The binder covers one face of a fibronectin type-III domain from the human collagen alpha-1(XX) chain: a sheet of strands rich in serine and threonine, with an adjoining glycine-rich loop. The binder is a helical miniprotein of 90 residues. Every structure here is computed, and every effect comes from rating a predicted interface, not from measurement.

Target sequence: PRHLGFSDVSHDAARVFWEGAPRPVRLVRVTYVSSEGGHSGQTEAPGNATSATLGPLSSSTTYTVRVTCLYPGGGSSTLTGRVTTKKA

Starting binder, the initial working design: MARRLRRRRRRRRNDDDDLDFFFLAFMEFLANNPKPSMSQMNNFLDSIMKALDIDVEELERLLERLRDRYKGDRLADFLDKFIELLKRRR

Co-folded model of the target and the binder:
């Protein structure tokens, strides 16, 4: 099934990747929240992107990550996952 | 401040996605912070509001939906604590 993946995980960053949508995407928005509270962020990528880099992140911390594809004409779809950074 | 709220209502179809995101983040927060302090709870809620671009009222509604879904579960007791915290911040 279609799902969110992570790679290149370090103590302060991670790469998130996803299966491309079956139709054109206007923009991809990536949002993340720390399991410890108090740290969140977002970044945007071109509509044809299938990966993005998250950072700077806290070490040894789990982040809940959401990838949202925004479509022309409205509508969106999302994937949510978790990644844990390495010890510094 | 109130001007941001007008724009939020036009994104109604994201509500279930926001709920799913919050649920996963909330479960991770509780797993890592089983007895969170007032400060930790407030910081977490602020992070969620920033991440989802929602205000206190919208977050309260998300929490109430989850609380109702998990009525009778221990999770609902935790959700009640956070709902009370949000009401005090209004």
């Amino acid at each position: 099934p279609r799902h969110l993946g992570f790679s290149d995980v370090s103590h302060d960053a991670a790469r998130v990747f996803w299966e491309g949508a079956p139709r054109p995407v206007r923009l991809v928005r990536v949002t993340y929240v720390s399991s410890e509270g108090g740290h969140s962020g977002q970044t945007e990528a071109p509509g044809n992107a299938t990966s993005a880099t998250l950072g700077p992140l806290s070490s040894s911390t789990t982040y809940t990550v959401r990838v949202t594809c925004l479509y022309p004409g409205g509508g969106s779809s999302t994937l949510t996952g978790r990644v844990t950074t390495k010890k510094a | 401040m109130a001007r941001r709220l007008r724009r939020r209502r036009r994104r109604r179809r994201n509500d279930d996605d926001d709920l799913d995101f919050f649920f996963l983040a909330f479960m991770e927060f509780l797993a890592n912070n089983p007895k969170p302090s007032m400060s930790q709870m407030n910081n977490f809620l602020d992070s969620i509001m920033k991440a989802l671009d929602i205000d206190v009222e919208e977050l309260e509604r998300l929490l109430e939906r989850l609380r109702d879904r998990y009525k009778g579960d221990r999770l609902a007791d935790f959700l009640d604590k956070f709902i009370e915290l949000l009401k005090r911040r209004r």

## Variant 1: positions 24, 32 and 50

Problem: In the binder's first helix, Leu24 rests on target Thr80 and Asn32 grazes target Ser35 and Glu36; in the second, Lys50 grazes target Ser40. What follows from phenylalanine in place of both Leu24 and Asn32, plus arginine in place of Lys50?

Solution: Binding is predicted to weaken. Both rings pack on the same partners and Arg50 hydrogen-bonds to target Ser40, but bonds to target Gly38 give way to bonds to Gly37. Added bulk may shift the fit, though no mutation is isolated.

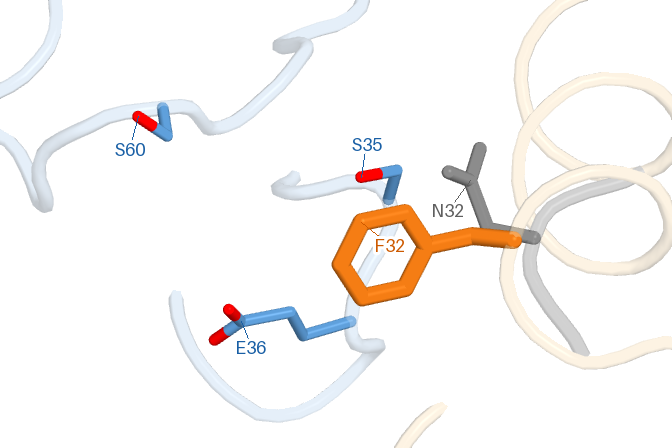
Phenylalanine in place of Asn32 near target Ser35 and Glu36, with the old side chain gray, the new orange and the target blue. Here and below, any dashes link polar atoms that lie close in one sampled model; the text goes by what most predictions agree on, which may be fewer bonds.

## Variant 2: positions 13, 29 and 51

Problem: Binder Arg13 has no steady contact, Phe29 lies against target Glu36, and Ala51 skims target Thr31, Tyr32, Val33 and Ser40. What about asparagine in place of both Arg13 and Phe29, with histidine in place of Ala51?

Solution: These mutations are predicted to weaken binding sharply, leaving no reliable complex. Lost packing or crowding could be responsible.

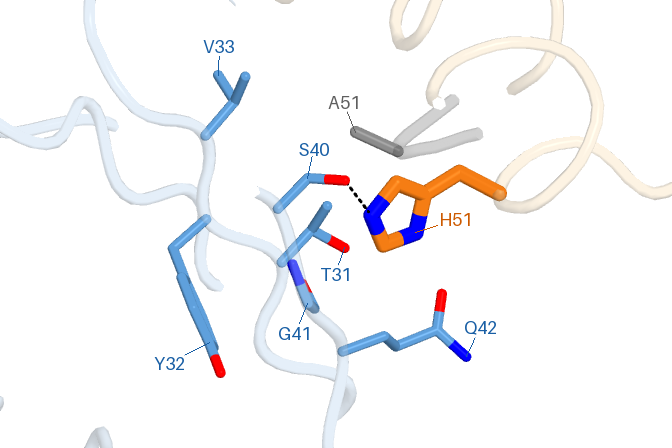
Histidine in place of Ala51, near target Thr31, Tyr32, Val33 and Ser40.

## Variant 3: positions 18, 21 and 29

Problem: Binder Asp18 forms a salt bridge with target Arg66, Phe21 covers target Val33, Thr64 and Arg66, and Phe29 meets target Glu36. How does glutamate in place of both Asp18 and Phe29 fare, with alanine in place of Phe21?

Solution: Predicted binding weakens greatly, and the binder's placement becomes uncertain. Removing both rings probably costs packing, but their shares cannot be separated.

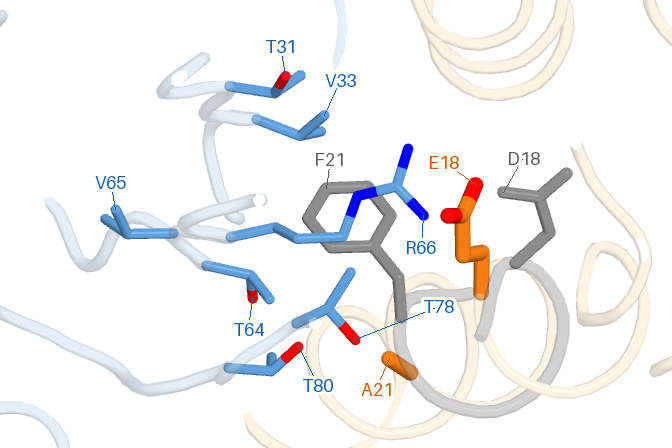
Alanine in place of Phe21 and glutamate in place of Asp18, overlaid on the earlier pose near target Val33, Thr64 and Arg66.

## Variant 4: position 82

Problem: Binder Phe82, in the fourth helix, has no lasting target contact. What does methionine in place of Phe82 do?

Solution: Predicted binding is essentially unchanged. Methionine, also hydrophobic, likewise stays off the interface.

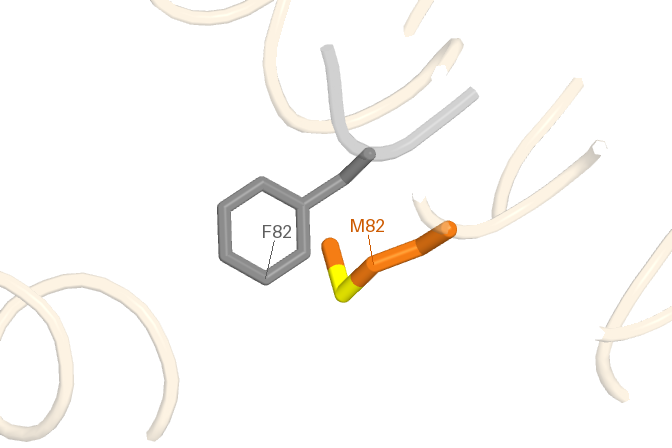
Methionine in place of Phe82, with no target residue nearby.

## Variant 5: position 25

Problem: Binder Ala25, in the first helix, sits against target Thr64. What happens with glutamine in place of Ala25?

Solution: This is predicted to weaken binding severely, and no dependable arrangement emerges. The helix probably lies too close to the sheet for a long side chain.

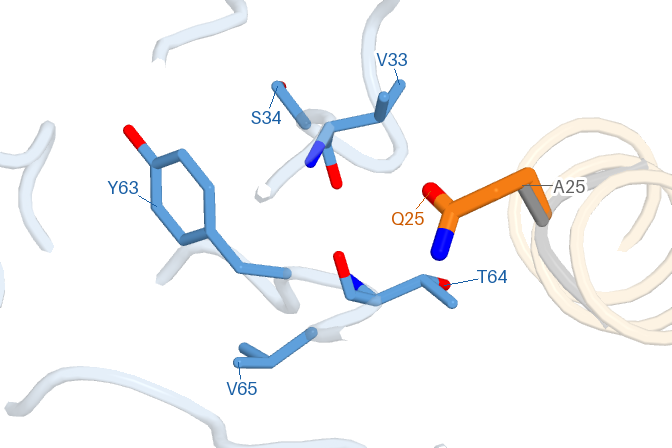
Glutamine in place of Ala25, overlaid on the earlier pose near target Val33 and Thr64.

## Variant 6: position 17

Problem: Binder Asp17, in the first helix, packs against and hydrogen-bonds to target Thr78. What does glutamine in place of Asp17 do?

Solution: Predicted binding holds steady. Gln17 keeps the packing without the hydrogen bond, suggesting that bond contributes little.

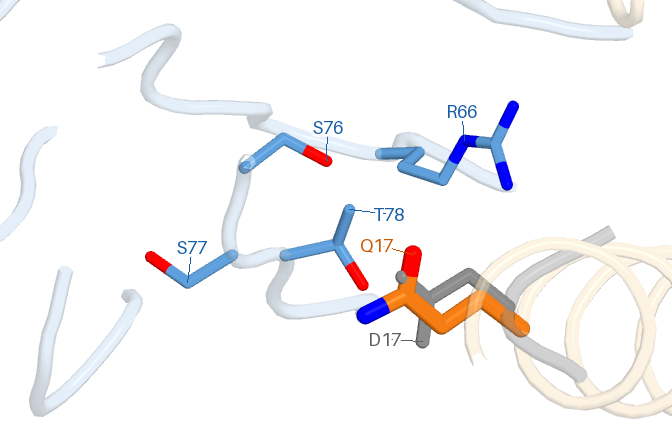
Glutamine in place of Asp17, near target Ser76 and Thr78.

## Variant 7: position 17

Problem: Binder Asp17 still contacts target Thr78. How about phenylalanine in place of Asp17?

Solution: The ring is predicted to weaken binding. It packs on target Thr78, while binder Asn43 loses its backbone bond to target Gly38. This hydroxyl-rich patch may prefer a polar partner.

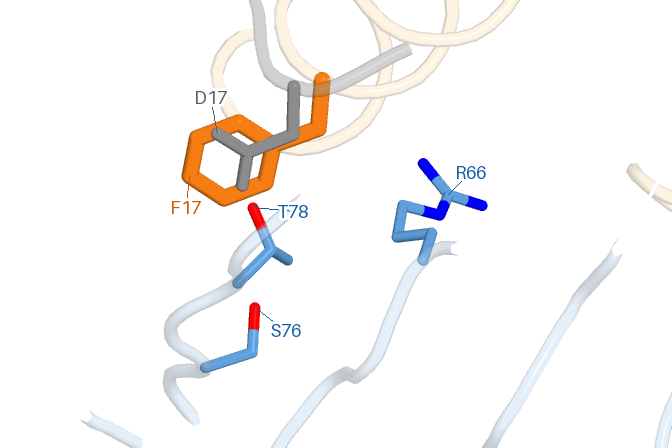
Phenylalanine in place of Asp17, near target Arg66, Ser76 and Thr78.

## Variant 8: position 32

Problem: Binder Asn32 ends the first helix, brushing target Ser35 and Glu36. What comes of leucine in place of Asn32?

Solution: Weaker binding is predicted. Leu32 and binder Phe29 pack on target Ser35, but binder Asn33 loses its hydrogen bond to that serine's backbone. Leucine may crowd the loop.

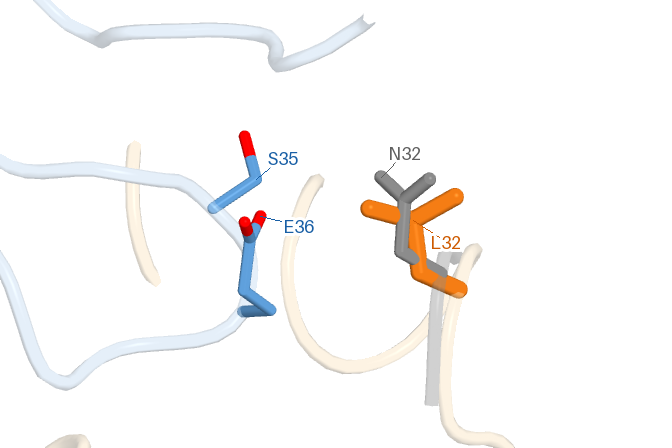
Leucine in place of Asn32, beside target Ser35 and Glu36.

## Variant 9: position 29

Problem: Binder Phe29 leans on Glu36 in the target's loop. What does isoleucine in place of Phe29 do?

Solution: Predicted binding stays about level. Ile29 packs on target Ser35 and Gly37, and binder Phe21 reaches target Thr31 and Tyr32. These gains may offset losses at binder Asn33, Asn43 and Ile48.

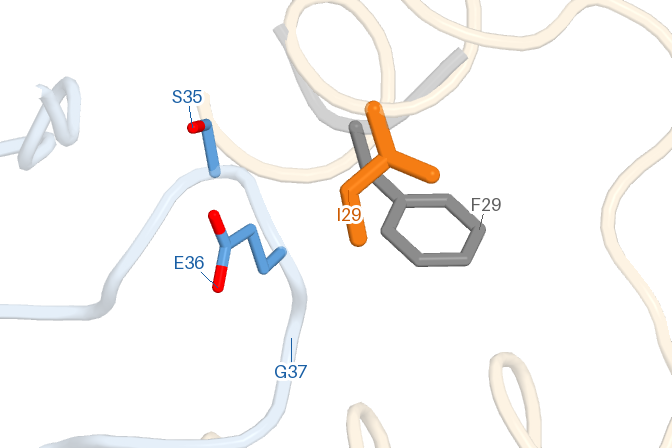
Isoleucine in place of Phe29, beside target Ser35, Glu36 and Gly37.

## Variant 10: position 29

Problem: Binder Phe29 still faces the acidic target Glu36. What about lysine in place of Phe29?

Solution: Lysine is predicted to weaken binding drastically, with no trustworthy docking. Despite the opposite charges, this position seems to need hydrophobic packing.

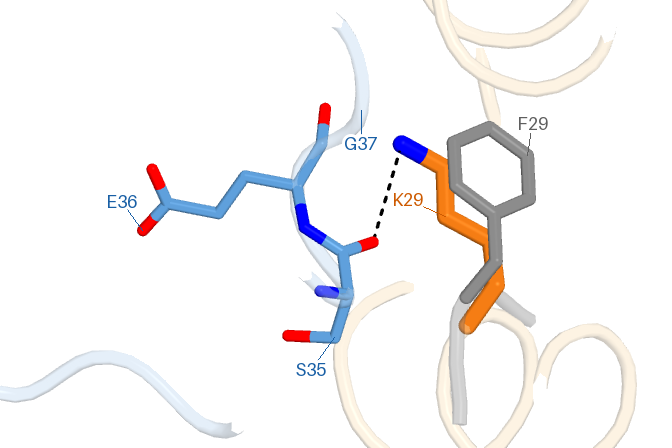
Lysine in place of Phe29, near target Ser35, Glu36 and Gly37.

## Variant 11: position 32

Problem: Binder Asn32 only brushes target Ser35 and Glu36. What comes of alanine in place of Asn32?

Solution: Alanine is predicted to strengthen binding, and this becomes the working design. Ala32 packs on target Ser35 with other contacts intact. A small, helix-favoring residue probably fits where leucine crowds.

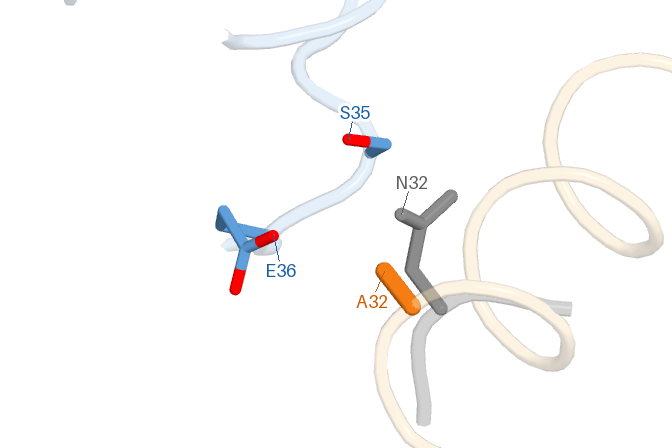
Alanine in place of Asn32, beside target Ser35 and Glu36.

## Variant 12: position 18

Problem: Binder Asp18, in the first helix, pairs with the charge of target Arg66. What does glutamate in place of Asp18 do?

Solution: Predicted binding hardly moves. Glu18 only grazes the arginine, which binder Leu52 now packs against. The salt bridge appears dispensable.

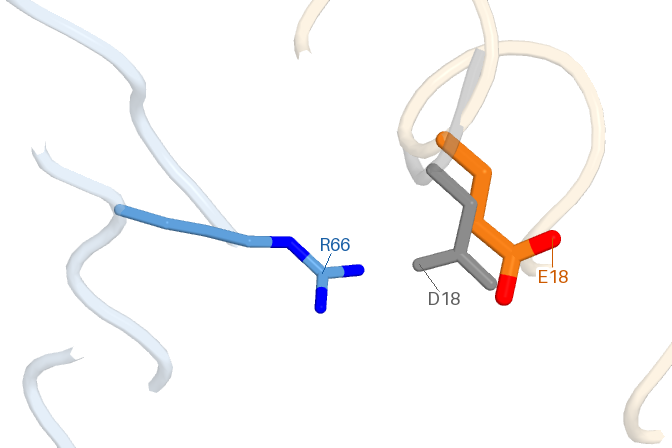
Glutamate in place of Asp18, near target Arg66.

## Variant 13: positions 18, 24 and 82

Problem: Binder Asp18 pairs with target Arg66, Leu24 rests on target Thr80, and Phe82 has no steady partner. How do asparagine in place of Asp18, alanine in place of Leu24 and methionine in place of Phe82 fare together?

Solution: They are predicted to strengthen binding, and all join the working design. Asn18 hydrogen-bonds to target Arg66, and Ala24 skims target Thr64 and Thr80. Binder Asp17 loses its bond to target Thr78, and Phe29 loosens from target Glu36. Met82, earlier neutral alone, remains off the interface, so the gain probably involves position 18, 24 or both.

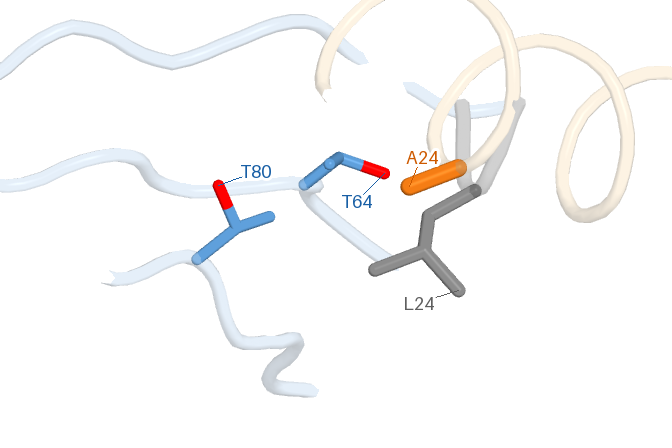
Alanine in place of Leu24, near target Thr64 and Thr80.

## Variant 14: positions 21, 29 and 33

Problem: Binder Phe21 now covers target Thr31, Val33, Thr64, Val65 and Arg66; Phe29 grazes target Ser35 and Glu36; and loop residue Asn33 bonds to the backbone of target Ser35. What about tyrosine in place of Phe21, leucine in place of Phe29 and serine in place of Asn33?

Solution: Predicted binding weakens steeply, without a credible complex. Tyrosine's hydroxyl may fit poorly or serine fall short, but neither is tested alone.

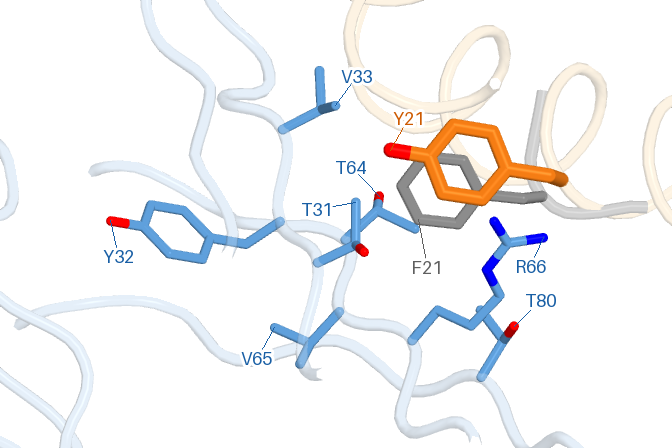
Tyrosine in place of Phe21, overlaid on the earlier pose near target Thr31, Val33, Thr64 and Arg66.

## Variant 15: position 29

Problem: Binder Phe29 lightly touches target Ser35 and Glu36. What does leucine in place of Phe29 do alone?

Solution: It is predicted to weaken binding greatly, so it could account for the previous result. Leu29 skims the loop, and binder Asn33 loses its bond to target Ser35. Isoleucine lost that bond harmlessly in an earlier design, so the contacts do not explain the drop.

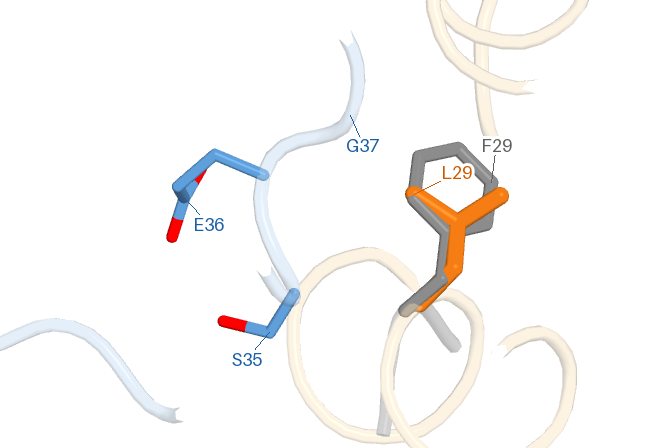
Leucine in place of Phe29, beside target Ser35, Glu36 and Gly37.

## Variant 16: position 17

Problem: Binder Asp17 now hydrogen-bonds through its backbone to target Arg66. What does glutamine in place of Asp17 do in this setting?

Solution: This time it is predicted to strengthen binding, and it enters the working design. Gln17 keeps the backbone bond, hydrogen-bonds to target Ser76 and packs on target Thr78. The intervening mutations may have positioned its longer amide side chain to reach the serine.

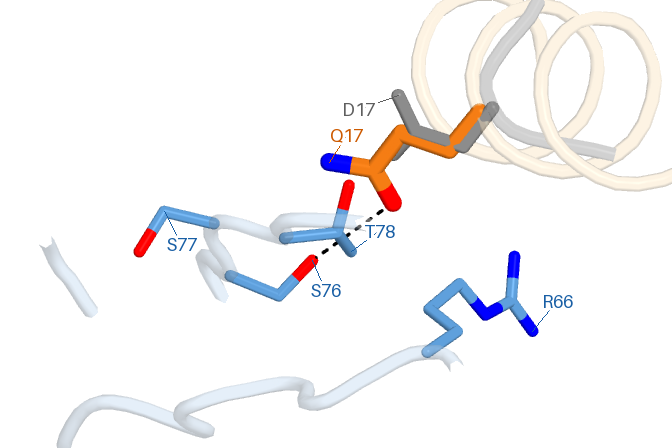
Glutamine in place of Asp17, near target Arg66, Ser76 and Thr78.

## Variant 17: position 48

Problem: Binder Ile48, in the second helix, presses on target Val33. What follows from valine in place of Ile48?

Solution: Predicted binding is much the same, and Ile48 stays. The shorter valine scarcely reaches target Val33, but binder Ala25 now packs there, perhaps compensating.

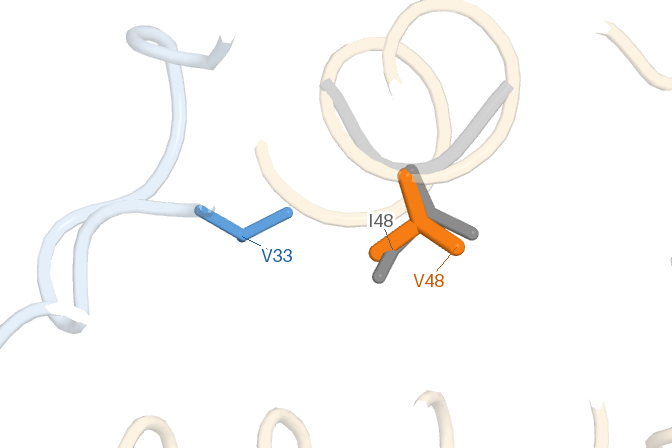
Valine in place of Ile48, near target Val33.

## Variant 18: positions 44, 51 and 52

Problem: In the binder's second helix, Phe44 lies on target Gly37, Ala51 skims the strands around target Val33 and Ser40, and Leu52 grazes target Arg66. What about glutamine in place of Phe44, with aspartate in place of both Ala51 and Leu52?

Solution: The set is predicted to weaken binding severely, and the model cannot place the binder reliably. Polar groups on this hydrophobic face may disrupt both packing and folding.

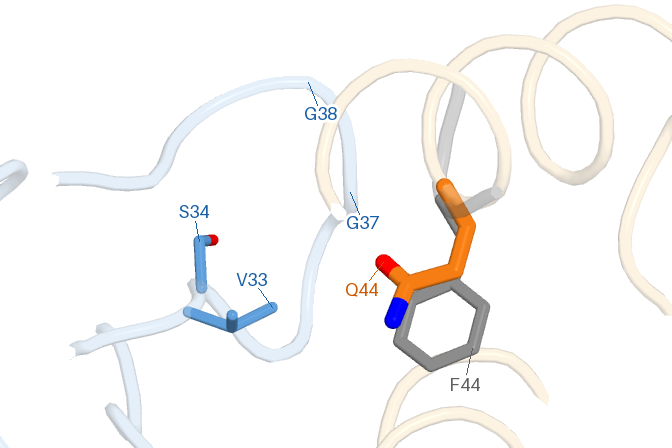
Glutamine in place of Phe44, overlaid on the earlier pose near target Gly37 and Gly38.

## Variant 19: position 89

Problem: Binder Arg89, in the fourth helix, has no steady target contact. What does methionine in place of Arg89 do?

Solution: No appreciable change in binding is predicted, probably because methionine also misses the target. Arg89 stays.

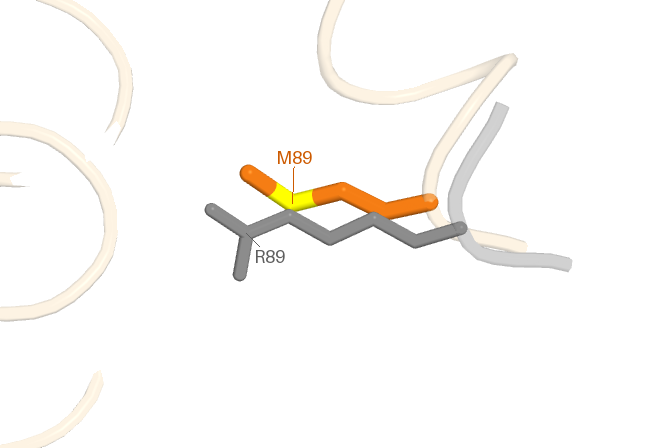
Methionine in place of Arg89, with no target residue nearby.

The best design overall is variant 16, carrying Gln17, Asn18, Ala24, Ala32 and Met82. Its modelled interface is confident, and it is predicted to bind far more strongly than the starting binder.

Final sequence: MARRLRRRRRRRRNDDQNLDFFFAAFMEFLAANPKPSMSQMNNFLDSIMKALDIDVEELERLLERLRDRYKGDRLADFLDKMIELLKRRR

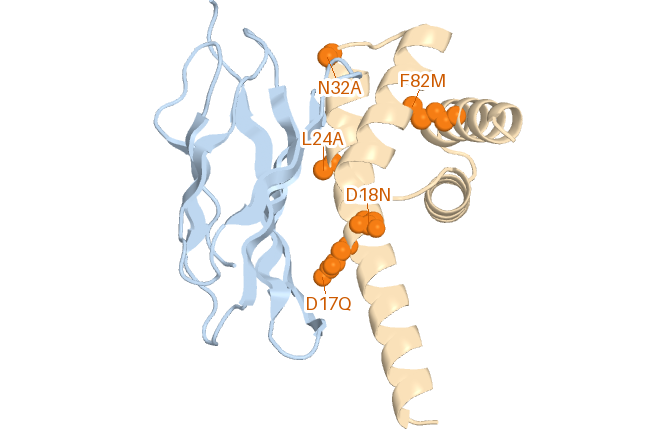
The final complex, with the target pale blue, the binder pale orange and changed side chains as orange spheres.

The predictions favor a hydrophobic center: binder Phe21 over target Val33, Thr64 and Arg66, Ile48 or valine beside it, and Phe44 on target Gly37. They favor alanine at binder positions 25 and 32, against target Thr64 and Ser35. Around this center, polar side chains suit the target: binder Gln17 bonds to its Ser76, Asn18 to its Arg66 and Asn33 to its Ser35 backbone. Binder Glu28 pairs with target Arg82, and Asn43 and Ser47 hold the backbone around the target's loop, though these three were never varied.

The predictions disfavor a ring at binder position 17, glutamine at 25, leucine at 32 and, as a group, polar replacements at 44, 51 and 52. Position 29 is selective: phenylalanine or isoleucine serves, whereas lysine and even leucine are expected to weaken binding sharply.